# Reading a minibinder interface, one side chain at a time

The target is a YbaK/aminoacyl-tRNA synthetase-associated domain-containing protein.

Target sequence: MSRDLDLQPDTSQRLLSLLDDARAPYRLIRHAPEGRTDLASGLRGHPLDQAAKCLVVRVGTGRRSRRYVLAVVPGDRRLDMSRVRELYGGTDAAFAAREVAESLSGCVSGCVVPFTFRPDLDLVVDPALLVHDRIYFNAARLDLSVALPVSAYLSLARPRTAPLTVPPTGTRPLAGALGTAGAAAGSGRA

Starting minibinder: KTEDEFIEESARANKLILAIGREAGFTKEEAESFLEFVYEINMALASLSRETIEKFARQFRREKLE

Here is the predicted structure of the unmutated complex.
């Protein structure tokens, strides 16, 4: 069993069994191997903001005390490390070392799933991801992904929810966000 | 290798990546985005050479800043 934590197929099989047992209406998408969220979204054919970007973060919580967090955010947003730190009242936060992240998630880089199977890895999801009908993510394999309705995701993964991202820029959206050219309302153009 | 050793190596790698971002002229926000970009591509932060991180900085500029 412990050897299986290092193998993608075991985690992928565990995920698919969980979905099958719950009769979740997921769809499998086969594609060329890809681990970057933006590139995989293109292969899967969906908007980037519907990708579940999964990042493993270590939060220092005291002297020799730490927590590991699977932070799940929309693919088009950047993780705000200070929000993760503040959520835990932590002293510092940083991306987890690769070896630790792979051990905790049971996945290699680029295919971490937005589910936790261990009590020492907390699951926290940015609610900006949950506004969609469905989310997309690699299924612990570089060449296989899942499309999953958000309602099924929430019922199965039961994540903690909290803001984890820098909002899409109110300072310079890649297209004008107006409305409100020249409006002083919160100023957030760029 | 112990968990503490992995943490120390990761902390050094983070500092190096941010420093190279500053050398490349990235703002604070851009350097944080650059760190996430490197993490997503390679998750193996601790084993990256300066030359490889500089290559990633040029790639990041091309893909995300230009």
């Amino acid at each position: 069993m412990s050897r299986d934590l290092d193998l993608q197929p075991d985690t992928s099989q565990r995920l698919l069994s969980l979905l099958d047992d719950a009769r979740a209406p997921y769809r499998l998408i086969r594609h060329a191997p890809e681990g970057r969220t933006d590139l995989a979204s293109g292969l899967r054919g969906h908007p980037l903001d519907q990708a579940a970007k999964c990042l493993v973060v270590r939060v220092g919580t005291g002297r020799r005390s730490r927590r590991y967090v699977l932070a799940v955010v929309p693919g088009d947003r950047r993780l705000d490390m200070s929000r993760v730190r503040e959520l835990y009242g932590g002293t510092d936060a940083a991306f987890a070392a690769r070896e630790v992240a792979e051990s905790l998630s049971g996945c290699v880089s680029g295919c971490v799933v937005p589910f936790t199977f261990r009590p020492d890895l907390d699951l926290v999801v940015d609610p900006a991801l949950l506004v969609h009908d469905r989310i997309y993510f690699n299924a612990a394999r570089l060449d296989l992904s899942v499309a999953l309705p958000v309602s099924a995701y929430l019922s199965l993964a039961r994540p903690r929810t909290a803001p984890l991202t820098v909002p899409p820029t109110g300072t310079r959206p890649l297209a004008g966000a107006l409305g409100t050219a020249g409006a002083a309302a919160g100023s957030g153009r760029a | 290798k112990t968990e503490d050793e992995f943490i120390e190596e990761s902390a050094r790698a983070n500092k190096l990546i941010l420093a190279i971002g500053r050398e490349a002229g990235f703002t604070k926000e851009e350097a944080e985005s650059f760190l996430e970009f490197v993490y997503e591509i390679n998750m193996a932060l601790a084993s990256l050479s300066r030359e490889t991180i500089e290559k990633f900085a040029r790639q990041f500029r091309r893909e995300k800043l230009e």

Nothing here has been measured in a lab: the structures and all effects on binding are computed predictions.

## Where helices 1 and 2 meet the target

The first trial makes S10F and L35V in the starting binder, and the predicted interaction with the target suffers badly. Originally, S10 on helix 1 rests against target A97, and L35 on helix 2 against target F95. The variant cannot be placed reliably on the target. Phenylalanine may be too bulky, or valine too short, but the two effects cannot be separated. The starting design remains the template, meaning the best design so far and the one each trial builds on.

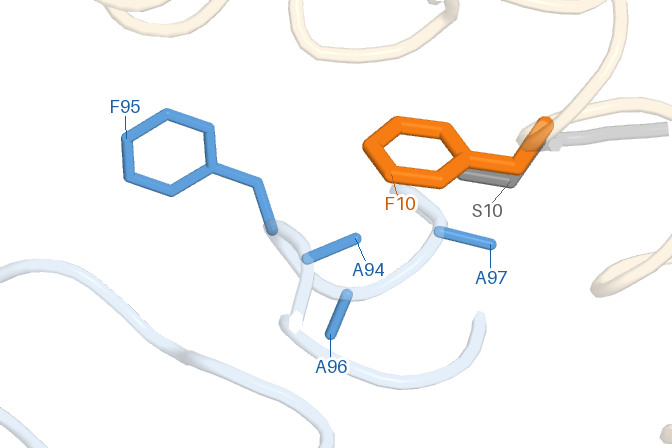
S10F beside target A94, F95, A96 and A97, with the old side chain in gray, the new one in orange and target residues in blue. Throughout, dashed lines are the polar contacts of just the one model drawn; some don't hold up in repeat predictions, and the text doesn't count them.

What is modeled next is E40M, and it appears to impair binding severely. E40 on helix 2 hydrogen-bonds to both the side chain and the backbone of target T37, and lies against target K53. Methionine has no carboxylate to accept those bonds, which may be why no dependable bound structure emerges. The template keeps E40.

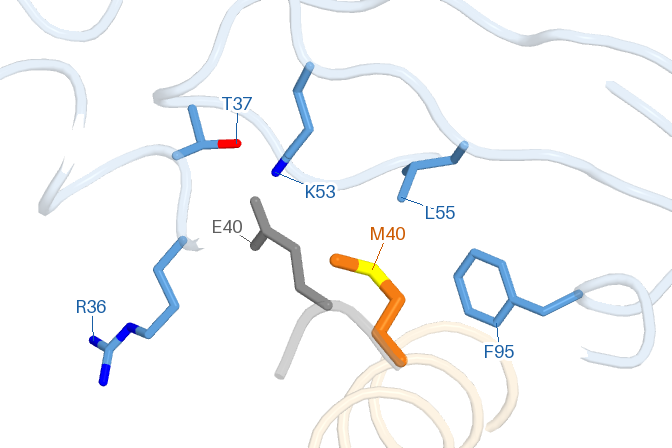
E40M, overlaid on the template's pose, near target R36, T37 and K53.

Let's talk about I7H with E36R. The pair greatly hurts predicted binding and is dropped. In the template, I7 on helix 1 leans on target R58 and R66. E36 on helix 2 forms a salt bridge with target K53, hydrogen-bonds to the backbone of L79 and touches L55, R78 and F95. The variant's placement is uncertain. An arginine among these positive residues is a plausible culprit, though the histidine could contribute too.

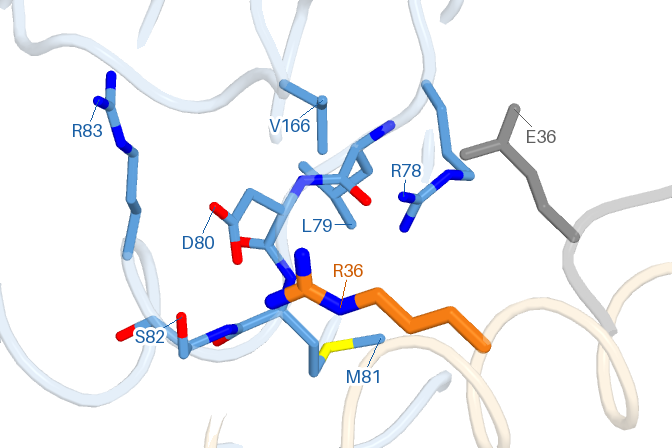
E36R, overlaid on the template's pose, near target R78, L79, D80 and M81.

Basically, F6K with S33D leaves predicted binding about where it was. On helix 1, lysine gives up the phenylalanine's contact with target V100 but forms a salt bridge with E99. On helix 2, aspartate turns the serine's hydrogen bond to target R78 into a salt bridge. Binder S10 and N14 also gain hydrogen bonds to the backbone of target F95, while binder E3 loses its hold on target Y68. Gains and losses may simply cancel, and the template stays as it is.

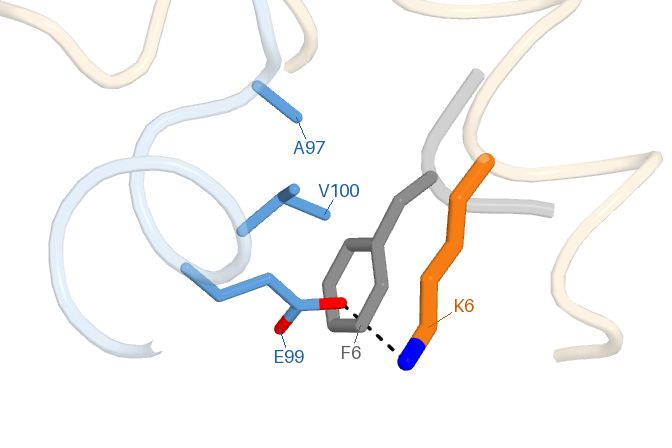
F6K beside target A97, E99 and V100.

The predicted interaction between the target and the L35K variant suffers heavily, so L35 stays. Leucine offers a nonpolar surface to the ring of target F95, whereas lysine brings a charge there, and the variant has no convincing docked position. Together with the earlier trial containing L35V, this suggests a need for both the reach and the greasiness of leucine.

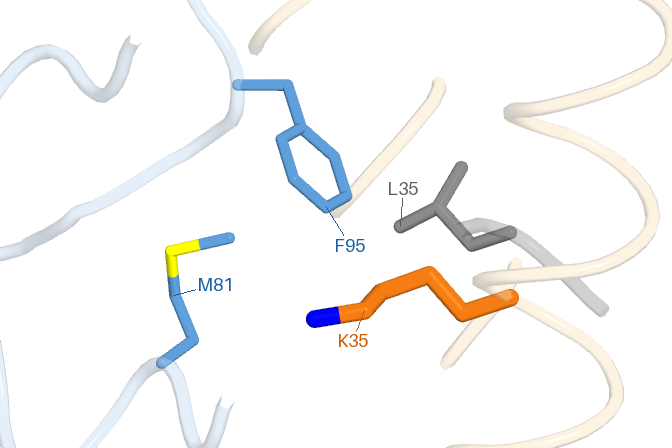
L35K, overlaid on the template's pose, near target M81 and F95.

## Around target E99, R78 and F95

Modeled here are F6L and E29D, and together they appear to enhance binding. Leucine on helix 1 still touches target E99 but no longer V100, and the shorter acid on helix 2 keeps its salt bridge with target R78. These contacts do not explain the gain, and neither mutation can take the credit alone. Both enter the template.

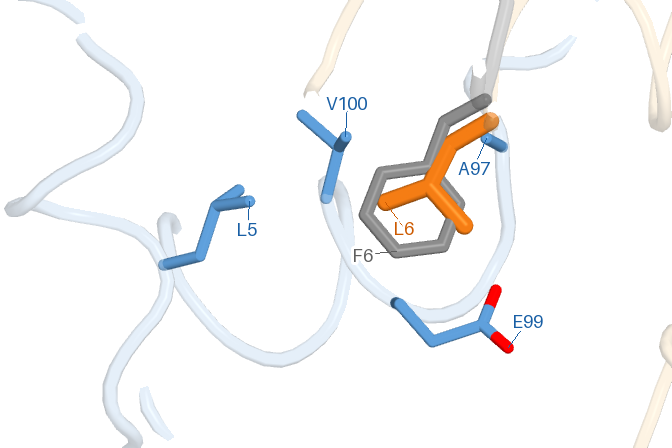
F6L beside target A97, E99 and V100.

Consider E32I, which sharply hurts predicted binding and is set aside. E32 on helix 2 lies against target R78, but with isoleucine the complex has no trustworthy arrangement. A branched hydrocarbon is probably a poorer neighbor for that arginine than an acidic side chain.

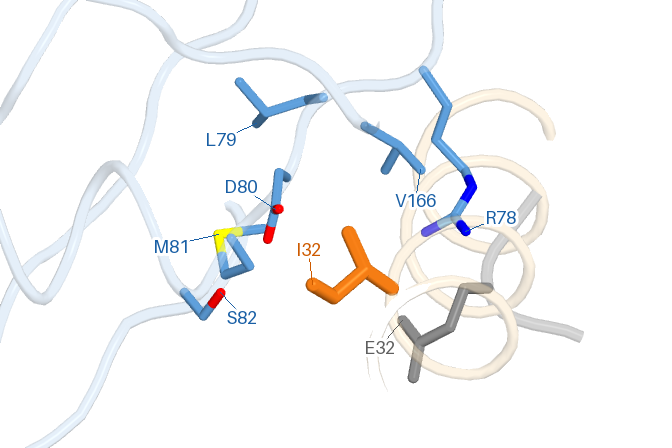
E32I, overlaid on the template's pose, near target R78, D80 and M81.

In short, Y39E pushes predicted binding upward. The tyrosine on helix 2 contacts target L55 and F95 and hydrogen-bonds to the backbone of V56. Glutamate keeps only the F95 contact, while its own backbone forms a hydrogen bond with target R98. Removing the large ring may let this end of the helix settle more comfortably, although the contacts alone make the gain hard to foresee. Y39E joins the template.

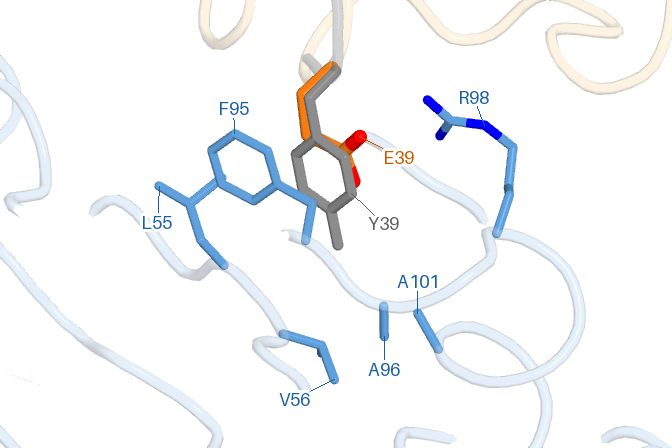
Y39E among target L55, V56, F95 and R98.

## The N-terminus, helix 2 and the loop beyond

With K1T and E32W together, the predicted interaction suffers greatly, and neither is kept. Binder position 1 has no lasting target contact before or after. At position 32, tryptophan meets target M81 in place of R78. The binder shifts, and its D29 loses the salt bridge to target R78, although its E40 gains one to target K53. This fits a preference for an acid at position 32, but K1T cannot be assumed harmless.

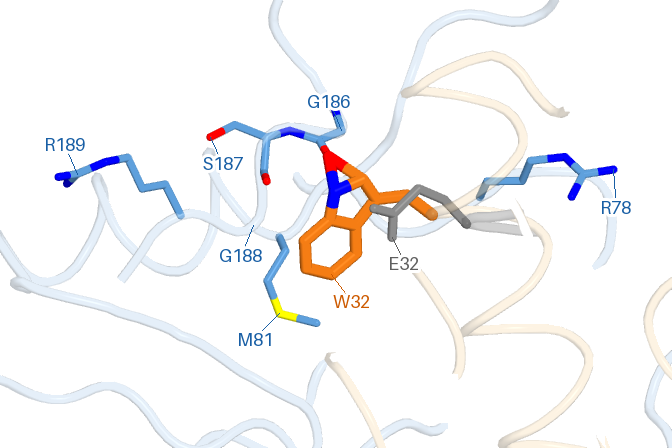
E32W with target R78, M81 and the stretch from G186 to R189.

This time the model is of K1L alone, and it appears to impair binding severely. Neither lysine nor leucine holds a steady contact with the target from the binder's N-terminus, yet the binder moves to a different pose. The contacts offer no explanation. K1 stays.

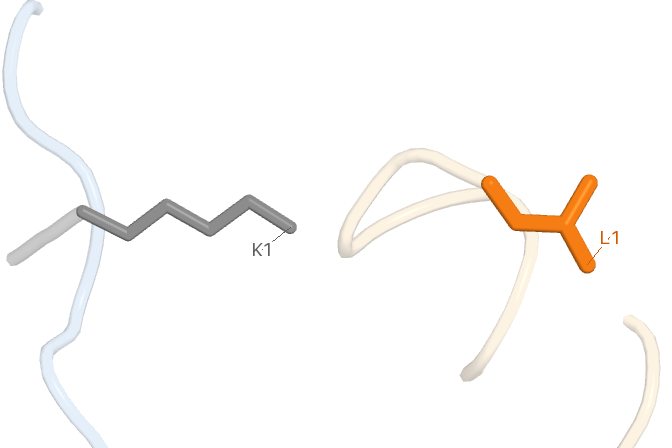
K1L, with the old binder overlaid on the new pose and no target residue close enough to draw.

Now take N42Q. It hurts predicted binding a great deal, so the template is unchanged. N42, in the loop after helix 2, only grazes target V108, S109 and L142, and the glutamine variant cannot be positioned with confidence. Since the amide is retained, the extra length may crowd the site or disturb the loop's shape.

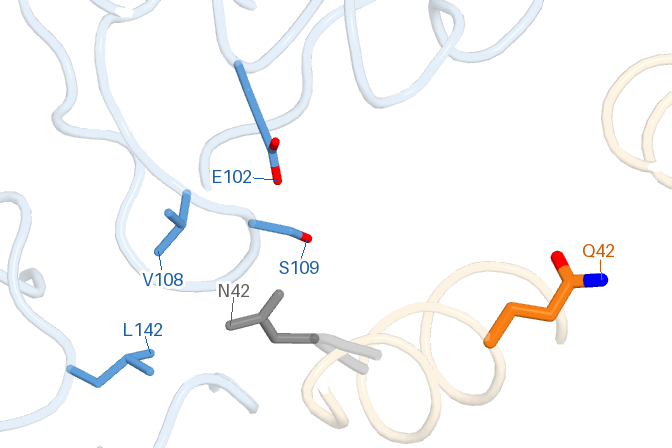
N42Q, overlaid on the template's pose, near target V108, S109 and L142.

Put simply, E40N with M43Q drives predicted binding far downward, and both are discarded. Asparagine preserves the hydrogen bonds to target T37 but loses the contact with K53. Binder position 43, in the loop, only brushes the target with either side chain. A new salt bridge from binder E32 to target R78 does not compensate. As with E40M, losing the negative charge near target K53 is a reasonable suspect, though M43Q may share the blame.

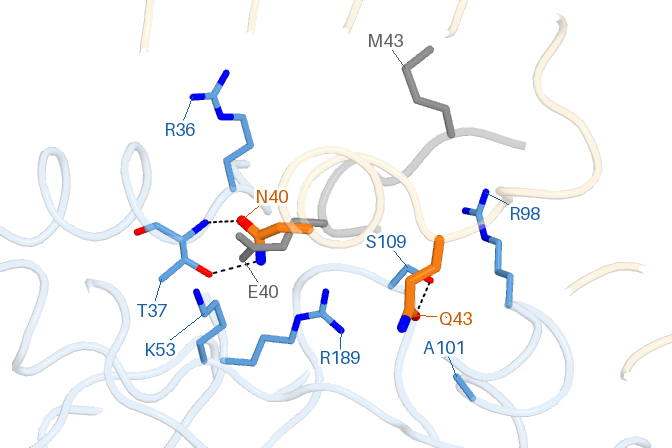
E40N and M43Q with target T37, K53, R98 and S109.

The target's predicted interaction with the E36M variant suffers severely, so E36 remains. Methionine touches target M81 and F95, but gives up the salt bridge to K53 and the hydrogen bond to the L79 backbone. The pose changes too: binder D29 and E32 lose their contacts with target R78, and binder L35 parts from target F95. The glutamate seems to hold helix 2 in register.

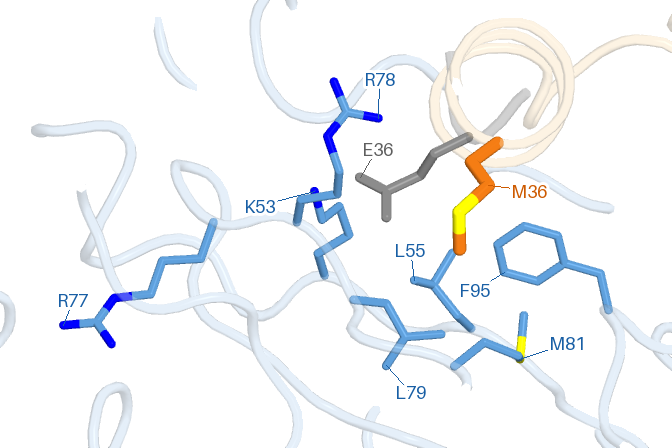
E36M among target K53, R78, L79, M81 and F95.

## Along target A94 to A97

What is modeled in this case is N14Q, and it appears to enhance binding. N14 on helix 1 scarcely reaches target A94 and F95. Glutamine, one methylene longer, rests against F95 and hydrogen-bonds to its backbone, so the extra reach probably brings the amide within useful range. In the binder's loop, M43 gains contact with target A101, and A44 with target R98. N14Q is carried forward.

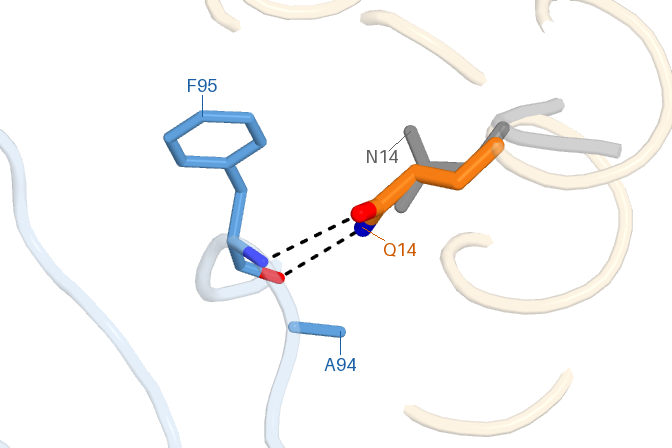
N14Q beside target A94 and F95.

Let's turn to S10M. It hurts predicted binding, and the serine stays. Where serine touches only target A97, methionine spreads across F95, A96 and A97, but binder M43 loses its backbone hydrogen bond to target S109. Bulk here may nudge other parts of the interface out of place, a reading that also fits the trial containing S10F.

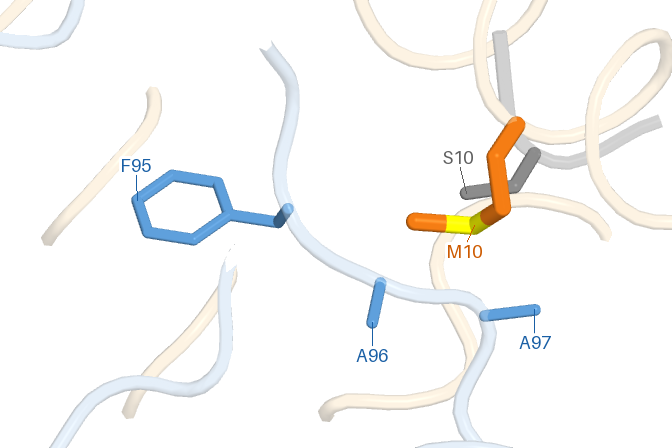
S10M beside target F95, A96 and A97.

## The target's basic side chains

Basically, E36I sends predicted binding steeply downward and is not kept. Isoleucine still touches target R78 and F95, but cannot reproduce the glutamate's polar bonds to K53 and L79. Binder E40 also loses its contact with target K53 and its hydrogen bond to the T37 backbone. Every replacement tried at binder position 36 removes the carboxylate, and nonpolar contact seems a poor substitute.

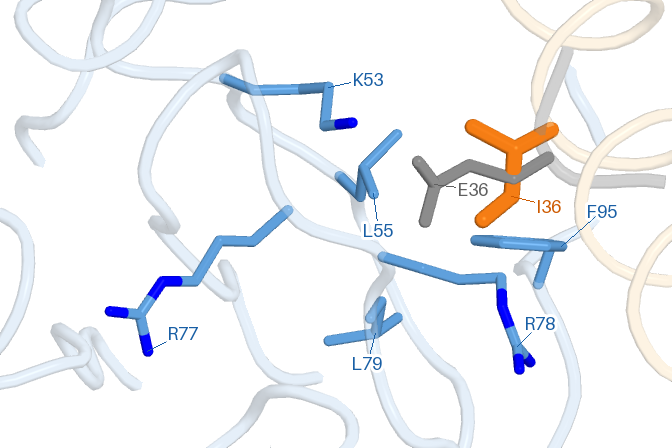
E36I among target K53, L55, R78, L79 and F95.

The predicted interaction with the E32D variant is essentially unaffected. Aspartate stays against target R78, as glutamate does, and adds a salt bridge to it without a clear benefit. Set beside the isoleucine and tryptophan variants, this suggests that charge matters more here than exact length. The template retains E32.

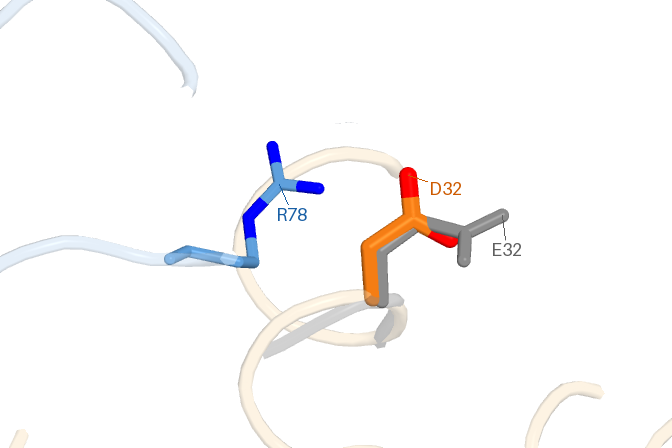
E32D beside target R78.

Here the modeled mutation is D4Y, and it appears to impair binding. In the template, D4 on helix 1 forms salt bridges with target R64 and R66, whereas tyrosine finds no stable partner. Binder M43 also loses its contact with target A101 and its backbone hydrogen bond to S109. The lost charge pairing is the simplest explanation, and D4 stays.

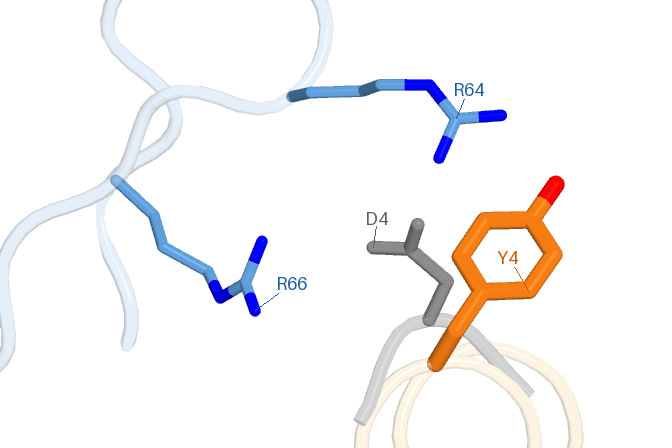
D4Y beside target R64 and R66.

## The interface as a whole

The best design overall carries F6L, N14Q, E29D and Y39E. It is predicted to bind far better than the start, and its interface is modeled with confidence.

Final sequence: KTEDELIEESARAQKLILAIGREAGFTKDEAESFLEFVEEINMALASLSRETIEKFARQFRREKLE

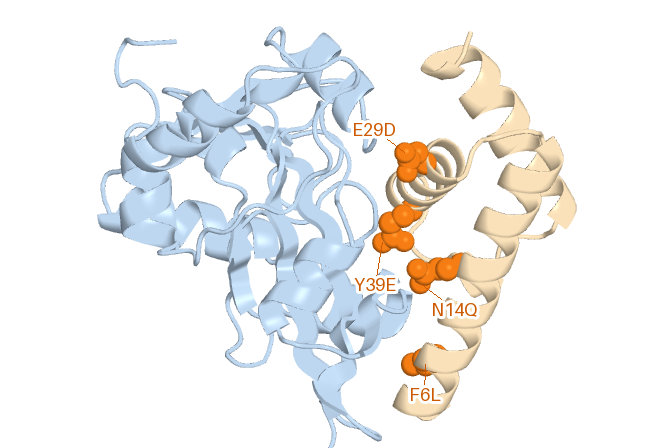
The final complex, with the target in pale blue, the binder in pale orange and the side chains that differ from the start as orange spheres.

Above all, the predictions favor acidic side chains facing this target's lysine and arginines. On helix 2, E36 pairs with target K53 and the L79 backbone, while E40 engages target T37 and K53. Acids at binder positions 29 and 32 suit target R78, with either length tolerated at 32. On helix 1, D4 pairs with target R64 and R66.

Around target F95, the predictions favor leucine at binder position 35, glutamate over tyrosine at 39, and a glutamine at 14 that can reach the target's backbone. Binder position 10 does best with the small serine, and leucine at 6 is supported only in combination with D29.

The changes to avoid are nonpolar replacements for the binder's acids at 32, 36 and 40, tyrosine at 4, bulk at 10 and a positive charge at 35. The predictions also favor keeping the binder's K1 and N42, even though they make little or no contact with the target.